Designing a minibinder against a Cyclophyllidea peptidylprolyl isomerase

How can a small protein grip a surface where strand backbone, nonpolar side chains and charged groups lie side by side? That is the problem posed by this site on a peptidylprolyl isomerase from Cyclophyllidea, where any polar group that a binder shields from water needs a new partner.

Target sequence: MLLTLAVGLVCVAGLNAEKLKEVEVEILGVPCRKFVQKGDYVHVFYVGRLYESKKQFDSNVGGEPIRITVGGGQVIAGWEEGLVGTCEGERRRLRIPSSMGYGARGYGDLIPPDSDLEFDIEVVRIDKRKEEF

Starting binder, 63 residues: VYTEEELEEYKKFLISLGFKEENVSVSLEPKPDGSFYPYVRVKLNKNELRLYEAYRELFEPKQ

Structure prediction before any mutation:
Amino acid sequence: MLLTLAVGLVCVAGLNAEKLKEVEVEILGVPCRKFVQKGDYVHVFYVGRLYESKKQFDSNVGGEPIRITVGGGQVIAGWEEGLVGTCEGERRRLRIPSSMGYGARGYGDLIPPDSDLEFDIEVVRIDKRKEEF
Amino acid sequence: VYTEEELEEYKKFLISLGFKEENVSVSLEPKPDGSFYPYVRVKLNKNELRLYEAYRELFEPKQ
Repeated sequence: MLLTLAVGLVCVAGLNAEKLKEVEVEILGVPCRKFVQKGDYVHVFYVGRLYESKKQFDSNVGGEPIRITVGGGQVIAGWEEGLVGTCEGERRRLRIPSSMGYGARGYGDLIPPDSDLEFDIEVVRIDKRKEEF
Repeated sequence: VYTEEELEEYKKFLISLGFKEENVSVSLEPKPDGSFYPYVRVKLNKNELRLYEAYRELFEPKQ
């Protein structure tokens, strides 16, 4: 009865790292007055890690913040979901399912296929995009 | 700069909106200079994040 043994092996779920189903957000914040909106330019520090192993694959801590346009399609979907509404000076930890990251393809040698991601992000400055009309 | 007491008020406000107590806490977080700074730590799923962002502006800090 190999089928029952195969079901028994499926309880590997108790030993596996959790797969993310949606973006999870942990906020380190204070009452907010200025926050990210789609179209804004944001200056951020970040540390990116593989969620399961916690292995760091990228960071700009110790250098200059990067400037990105929110909602411009320039970053993974999980970042855009996690950045909108972030206060200036706020820190967020984003846990991003692979479907909102680099998916089944991954990214070069740094991010394997189907990798869930964890980012620590700090928005140090928001330059509001001016909308005419 | 907020004190821990002021951030406990913010935590209570968030709980009054319906956020779970186990997901909201006042936390001291280290700065690079070795000091600690208080924050309100909030763990949220996607729907809770929308509620947080919609209603956090209603908080009236005491003077």

All structures and outcomes described here are computed predictions, and none is an experimental measurement. Each candidate is made from the baseline, the best design so far, and compared with it. Substitutions are carried forward only where stated.

1. What does Tyr2→Ser do? In the starting binder, Tyr2 lies in a loop against the target's Val30 and Pro31. Predicted binding is greatly reduced, and the candidate has no reliable placement on the target. Serine is probably too small and polar to cover these nonpolar residues as the ring does.

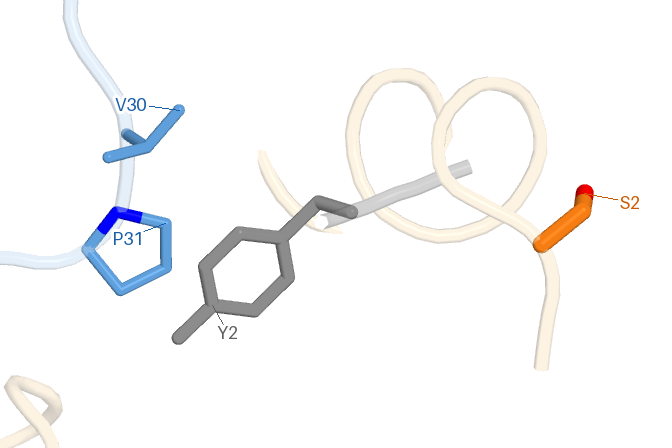
Tyr2→Ser laid onto the earlier design's pose near target Val30 and Pro31, with the old side chain gray, the new one orange and target residues blue. These views use one predicted model apiece and draw its polar contacts as dashes; some don't hold up in repeat predictions, and the text doesn't count them.

2. How does Val42→Ile + Leu49→Gly fare? Val42, in the binder's second strand, shares a backbone hydrogen bond with target Ile27, while Leu49, in its second helix, touches target Val25. The modelled interface deteriorates sharply, leaving no dependable bound arrangement. Glycine removes a nonpolar side chain and may loosen the helix, and isoleucine may crowd the strand, but their effects cannot be separated.

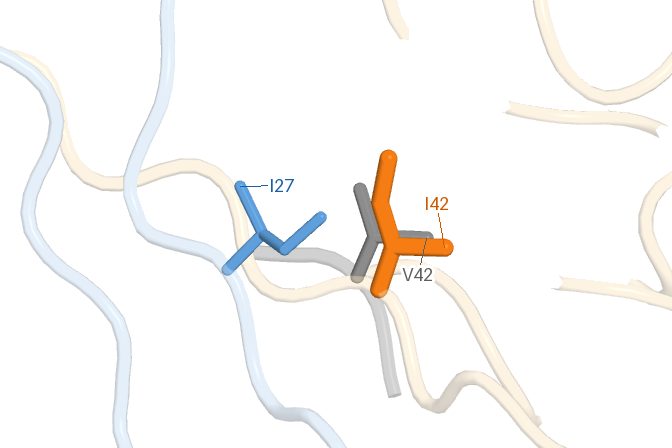
Val42→Ile laid onto the earlier design's pose, beside target Ile27.

3. Does Ala54→Lys make a difference? Ala54 sits in the binder's second helix and has no consistent contact with the target. Predicted binding is essentially unchanged, so the baseline stays. Lysine finds no steady partner either, which probably explains the indifference, although binder Arg56 loses its contact with target Cys32.

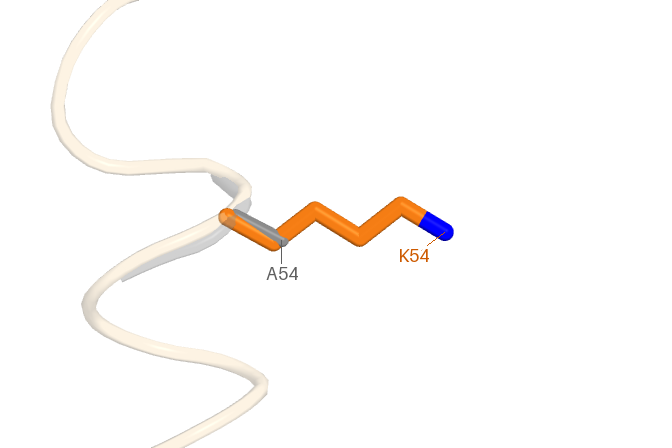
Ala54→Lys, with no target residue close enough to be drawn.

4. What follows from Arg41→Met + Tyr52→Leu? On the binder's second strand, Arg41 lies against target Glu26 and Leu28 and forms a salt bridge with the glutamate. Tyr52, in the second helix, touches target Ile27. This candidate comes out far behind in the prediction and cannot be placed with confidence. Methionine cannot keep the charge pair and leucine offers less surface than tyrosine, so either or both may be responsible.

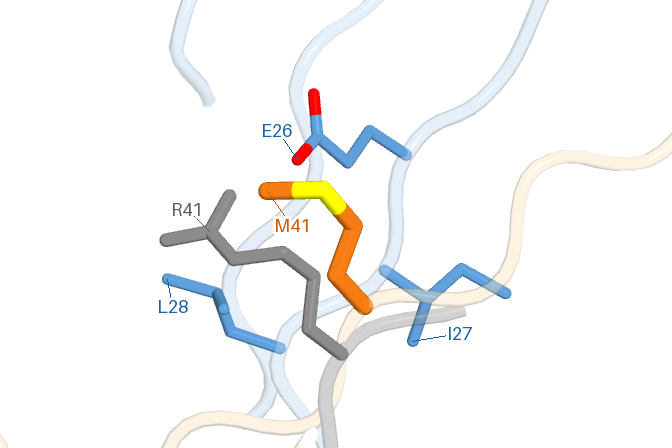
Arg41→Met laid onto the earlier design's pose, with target Glu26, Ile27 and Leu28.

5. What happens with Tyr39→Glu? Tyr39, in the binder's second strand, rests against target Leu28, Gly29 and Arg91. Predicted binding is improved, and this candidate becomes the baseline. Glutamate still touches Leu28 and Gly29 and forms a salt bridge with Arg91, although binder Tyr10 parts from target Val30 and binder Arg56 from target Cys32. The gain may reflect the complementary charge, a slimmer side chain, or both.

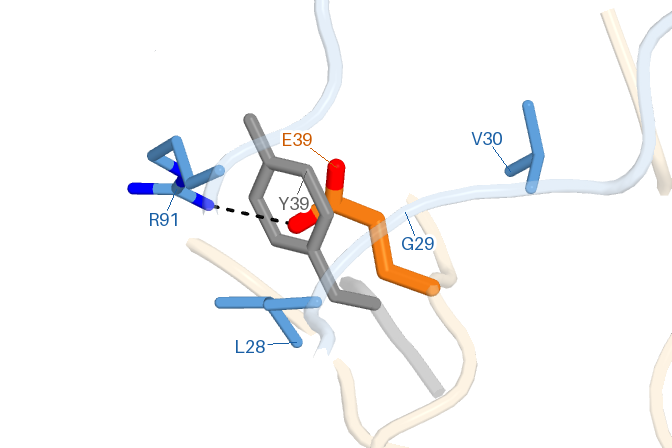
Tyr39→Glu among target Leu28, Gly29, Val30 and Arg91.

6. How does the interface respond to Arg56→Met? From the binder's second helix, Arg56 touches target Phe35 and Gly85 and hydrogen-bonds to the Gly85 backbone, while sitting near the like charge of target Arg92. The substitution is predicted to be severely damaging, and no convincing complex emerges. Methionine would remove any repulsion but cannot donate that hydrogen bond, which may matter more.

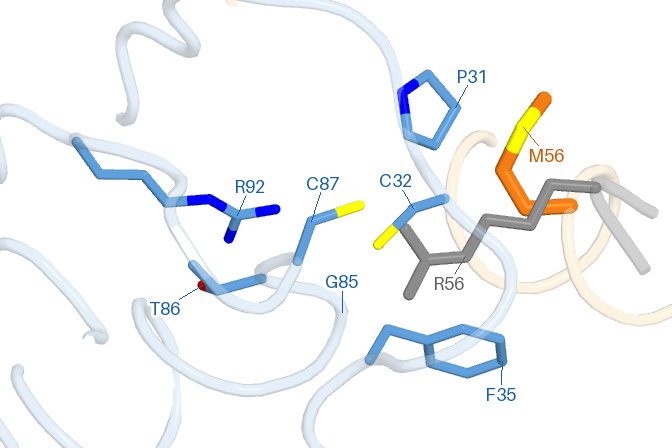
Arg56→Met, with nearby target residues including Phe35, Gly85 and Arg92.

7. What is the effect of Val42→Ala? The binder's Val42 pairs with target Ile27, backbone to backbone. Predicted binding is reduced. Alanine keeps the hydrogen bond and now also rests against Ile27, and binder Tyr52 gains a hydrogen bond to target Glu90, so the contacts do not explain the loss. One possibility is that valine, which favors strand conformations more than alanine does, holds this segment in shape.

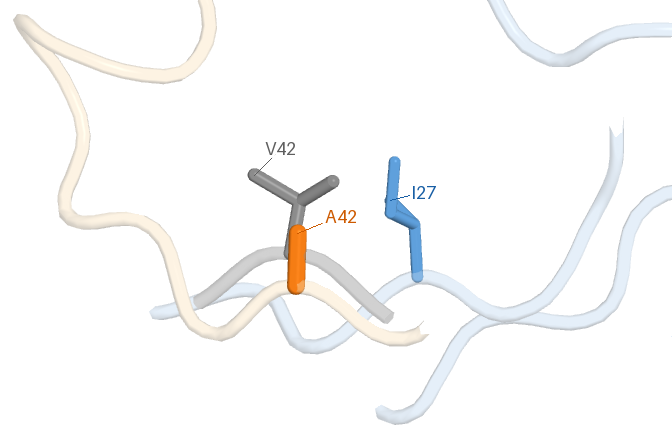
Val42→Ala next to target Ile27.

8. Where does Tyr2→Trp + Lys62→Trp leave the design? Both positions lie in binder loops, with Tyr2 covering target Val30 and Pro31 and Lys62 making no lasting target contact. The candidate comes out far behind in the prediction, its position on the target uncertain. The larger ring may fit poorly at position 2, though a contribution from tryptophan at position 62 cannot be excluded.

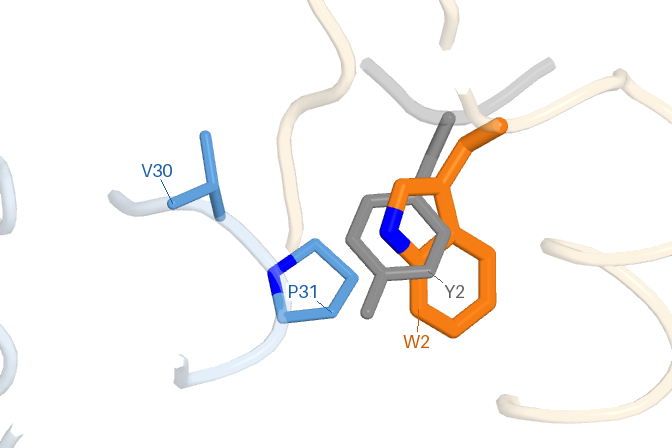
Tyr2→Trp beside target Val30 and Pro31.

9. What comes of Val40→Ala + Phe59→Lys? Val40, in the binder's second strand, makes a backbone hydrogen bond with target Gly29, and the loop residue Phe59 lies against target Pro31. Predicted binding is greatly reduced, with no trustworthy bound structure. Lysine is a poor stand-in for a ring against proline, and alanine may weaken the strand, but neither is tested alone.

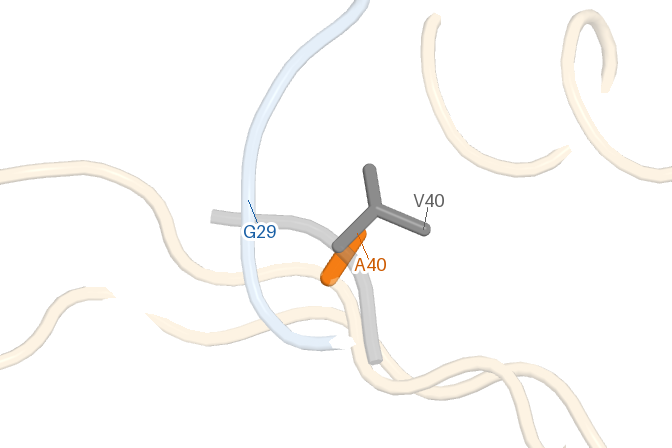
Val40→Ala laid onto the earlier design's pose, near target Gly29.

10. How does Leu44→Glu turn out? Leu44, at the end of the binder's second strand, bonds through its backbone to target Val25 and leans on target Ile27. The modelled interface deteriorates severely, and the binder is no longer reliably positioned. Glutamate could in principle keep the backbone bond, so the likelier problem is a charge placed against nonpolar side chains.

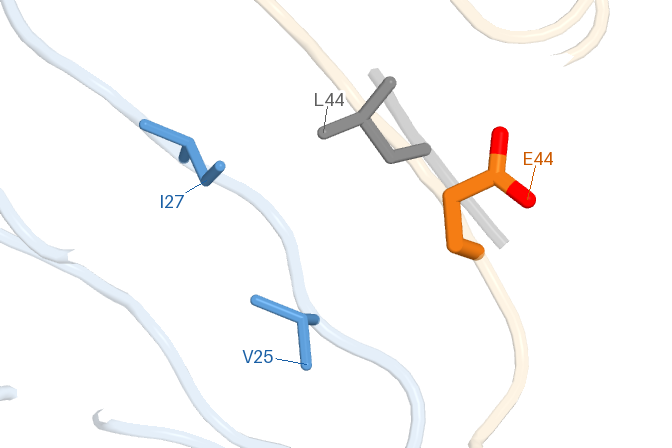
Leu44→Glu with target Val25 and Ile27.

11. What about Tyr10→Phe + Glu39→Gln? Tyr10, in the binder's first helix, touches target Pro31, while Glu39 contacts target Leu28 and Gly29 and pairs with Arg91. This candidate comes out ahead in the prediction, and both substitutions enter the baseline. Phe10 keeps the Pro31 contact, and Gln39 stays against Leu28 and Gly29 without the salt bridge, which is evidently dispensable here. Shedding a hydroxyl or a charge may ease burial, but neither substitution can be credited alone.

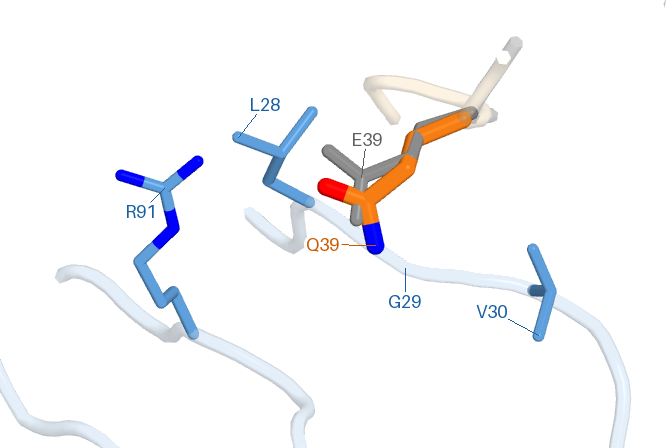
Glu39→Gln among target Leu28, Gly29, Val30 and Arg91.

12. Does Glu57→Gln alter the prediction? Glu57, in the binder's second helix, lies against target Phe35. The substitution is predicted to be tolerated, with no clear gain, and is not kept. Glutamine makes the same contact, suggesting that it relies on the shape the two side chains share more than on charge.

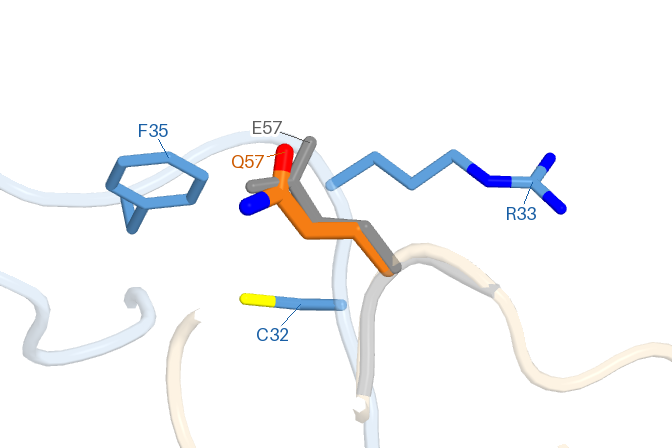
Glu57→Gln near target Cys32, Arg33 and Phe35.

13. What does Gln39→Phe bring? The binder's Gln39 sits against target Leu28 and Gly29. Predicted binding is sharply reduced. The ring touches Leu28, Val30 and Arg91 but leaves Gly29, and contacts shift elsewhere. Binder Leu7 moves from target Val30 to Pro31, binder Phe10 reaches Val30, and the backbone of binder Pro30 bonds to Arg91. Meanwhile binder Glu29 loses its salt bridge with Arg91, and binder Arg41 its packing against target Glu26. A ring here may force an unfavorable adjustment, consistent with the earlier gain on replacing tyrosine.

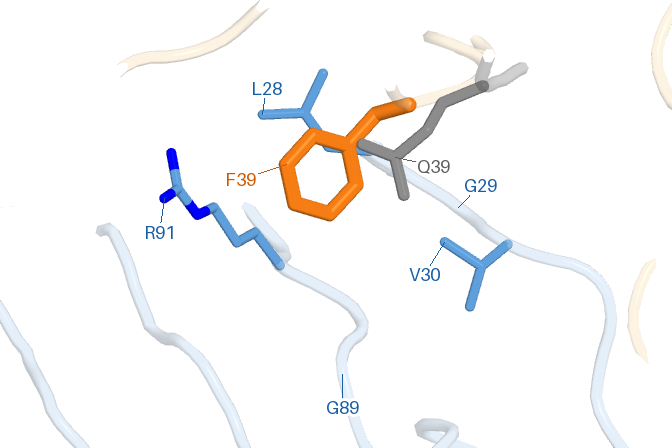
Gln39→Phe with target Leu28, Gly29, Val30, Gly89 and Arg91.

14. How does the binder take Leu7→Trp? Leu7, in its first helix, meets target Val30. The substitution is predicted to be highly damaging, and the bound arrangement becomes uncertain. Tryptophan is probably too bulky for the space between this helix and the target loop.

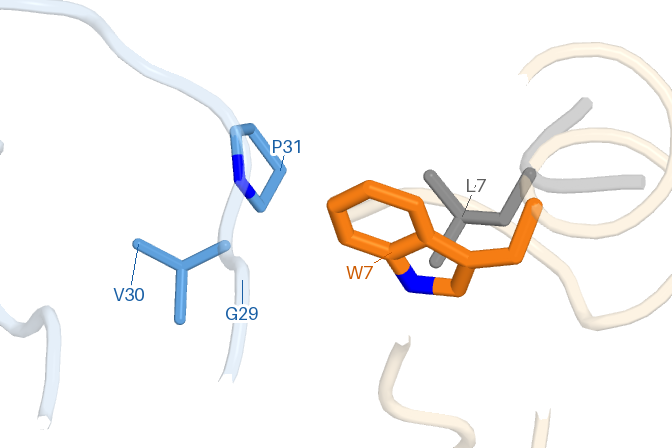
Leu7→Trp near target Gly29, Val30 and Pro31.

15. What results from Tyr2→Asp? The binder's Tyr2 still covers target Val30 and Pro31. This candidate falls far behind in the prediction, without a credible placement. As with serine, a short polar side chain seems unable to replace the ring, and aspartate adds the cost of bringing a charge to a nonpolar patch.

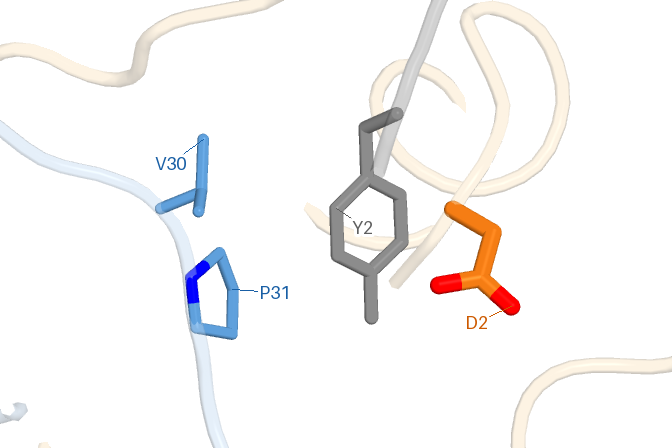
Tyr2→Asp beside target Val30 and Pro31.

16. What changes with Lys46→Leu? Lys46, at the start of the binder's second helix, touches target Glu81 and forms a salt bridge with it. The modelled interface improves, and Leu46 joins the baseline. Leucine stays against Glu81 and also reaches target Val23, while binder Asn45 gains a contact with target Glu22. The added nonpolar contact plausibly outweighs a charge pair that must compete with water.

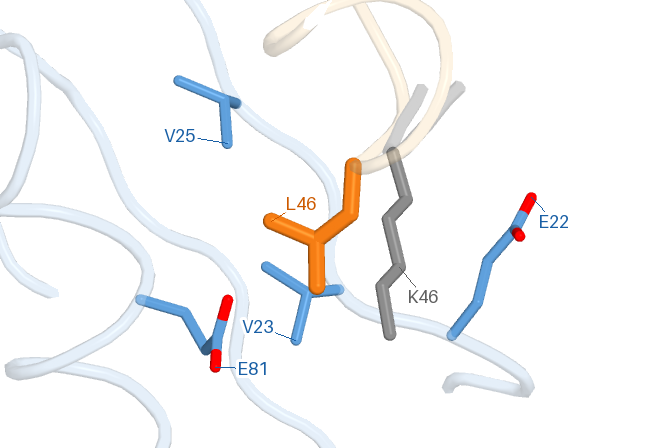
Lys46→Leu with target Glu22, Val23, Val25 and Glu81.

17. How does Leu7→Met compare? The binder's Leu7 rests on target Val30. Predicted binding is reduced. Methionine touches both Val30 and Pro31, and binder Gln39 also reaches Val30, but binder Asn45 loses target Glu22. These shifts offer no clear explanation. Together with the tryptophan result, the outcome suggests that leucine's compact, branched shape suits this spot.

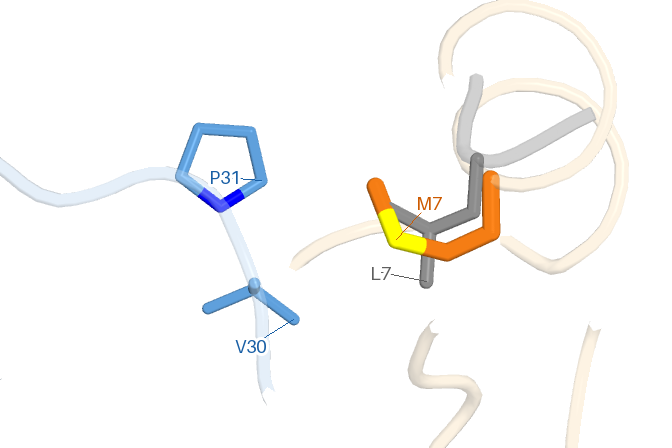
Leu7→Met beside target Val30 and Pro31.

18. What does Phe13→Tyr do? Phe13, in the binder's first helix, has no persistent contact with the target. Predicted binding is about the same, and the baseline stands. Tyrosine makes no steady contact either, so its hydroxyl presumably has little bearing on the interface.

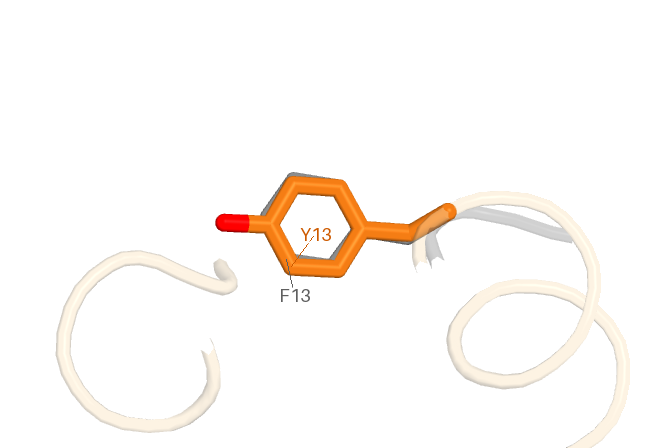
Phe13→Tyr, with no target residue near enough to be shown.

The best design overall is candidate 16, which differs from the start by Tyr10→Phe + Tyr39→Gln + Lys46→Leu. It comes out far ahead of the starting binder in the prediction, and its interface is modelled with confidence.

Final sequence: VYTEEELEEFKKFLISLGFKEENVSVSLEPKPDGSFYPQVRVKLNLNELRLYEAYRELFEPKQ

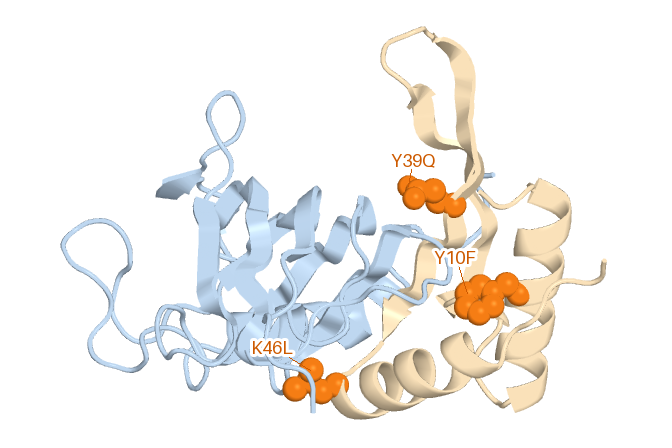
The whole final complex, with the target pale blue, the binder pale orange and side chains that differ from the start as orange spheres.

What, then, does this target want from a binder? The predictions favor a strand paired with the target's backbone, with binder Val40, Val42 and Leu44 hydrogen-bonded to target Gly29, Ile27 and Val25. Along that strand they prefer valine to alanine at position 42, leucine to glutamate at 44, and a slender polar side chain to an aromatic ring at 39.

On either side, they favor nonpolar cover of the appropriate size. Binder Tyr2, Leu7, Phe10 and Phe59 gather around target Val30 and Pro31, while binder Leu46, Leu49 and Tyr52 cover target Val23, Val25 and Ile27. Polar links complete the modelled interface, including binder Arg56 to the target's Gly85 backbone and binder Arg41 to target Glu26. Support for the side chains at binder positions 10, 40, 41, 49, 52 and 59 is less direct, since they change only in pairs, whereas positions 13, 54 and 57 tolerate the substitutions tried.

The predictions argue against small polar residues at binder position 2, longer or bulkier replacements for Leu7, a negative charge at 44, and trading Arg56 for methionine. They also caution against judging a design by added contacts or salt bridges alone, since how a side chain fits appears to matter more.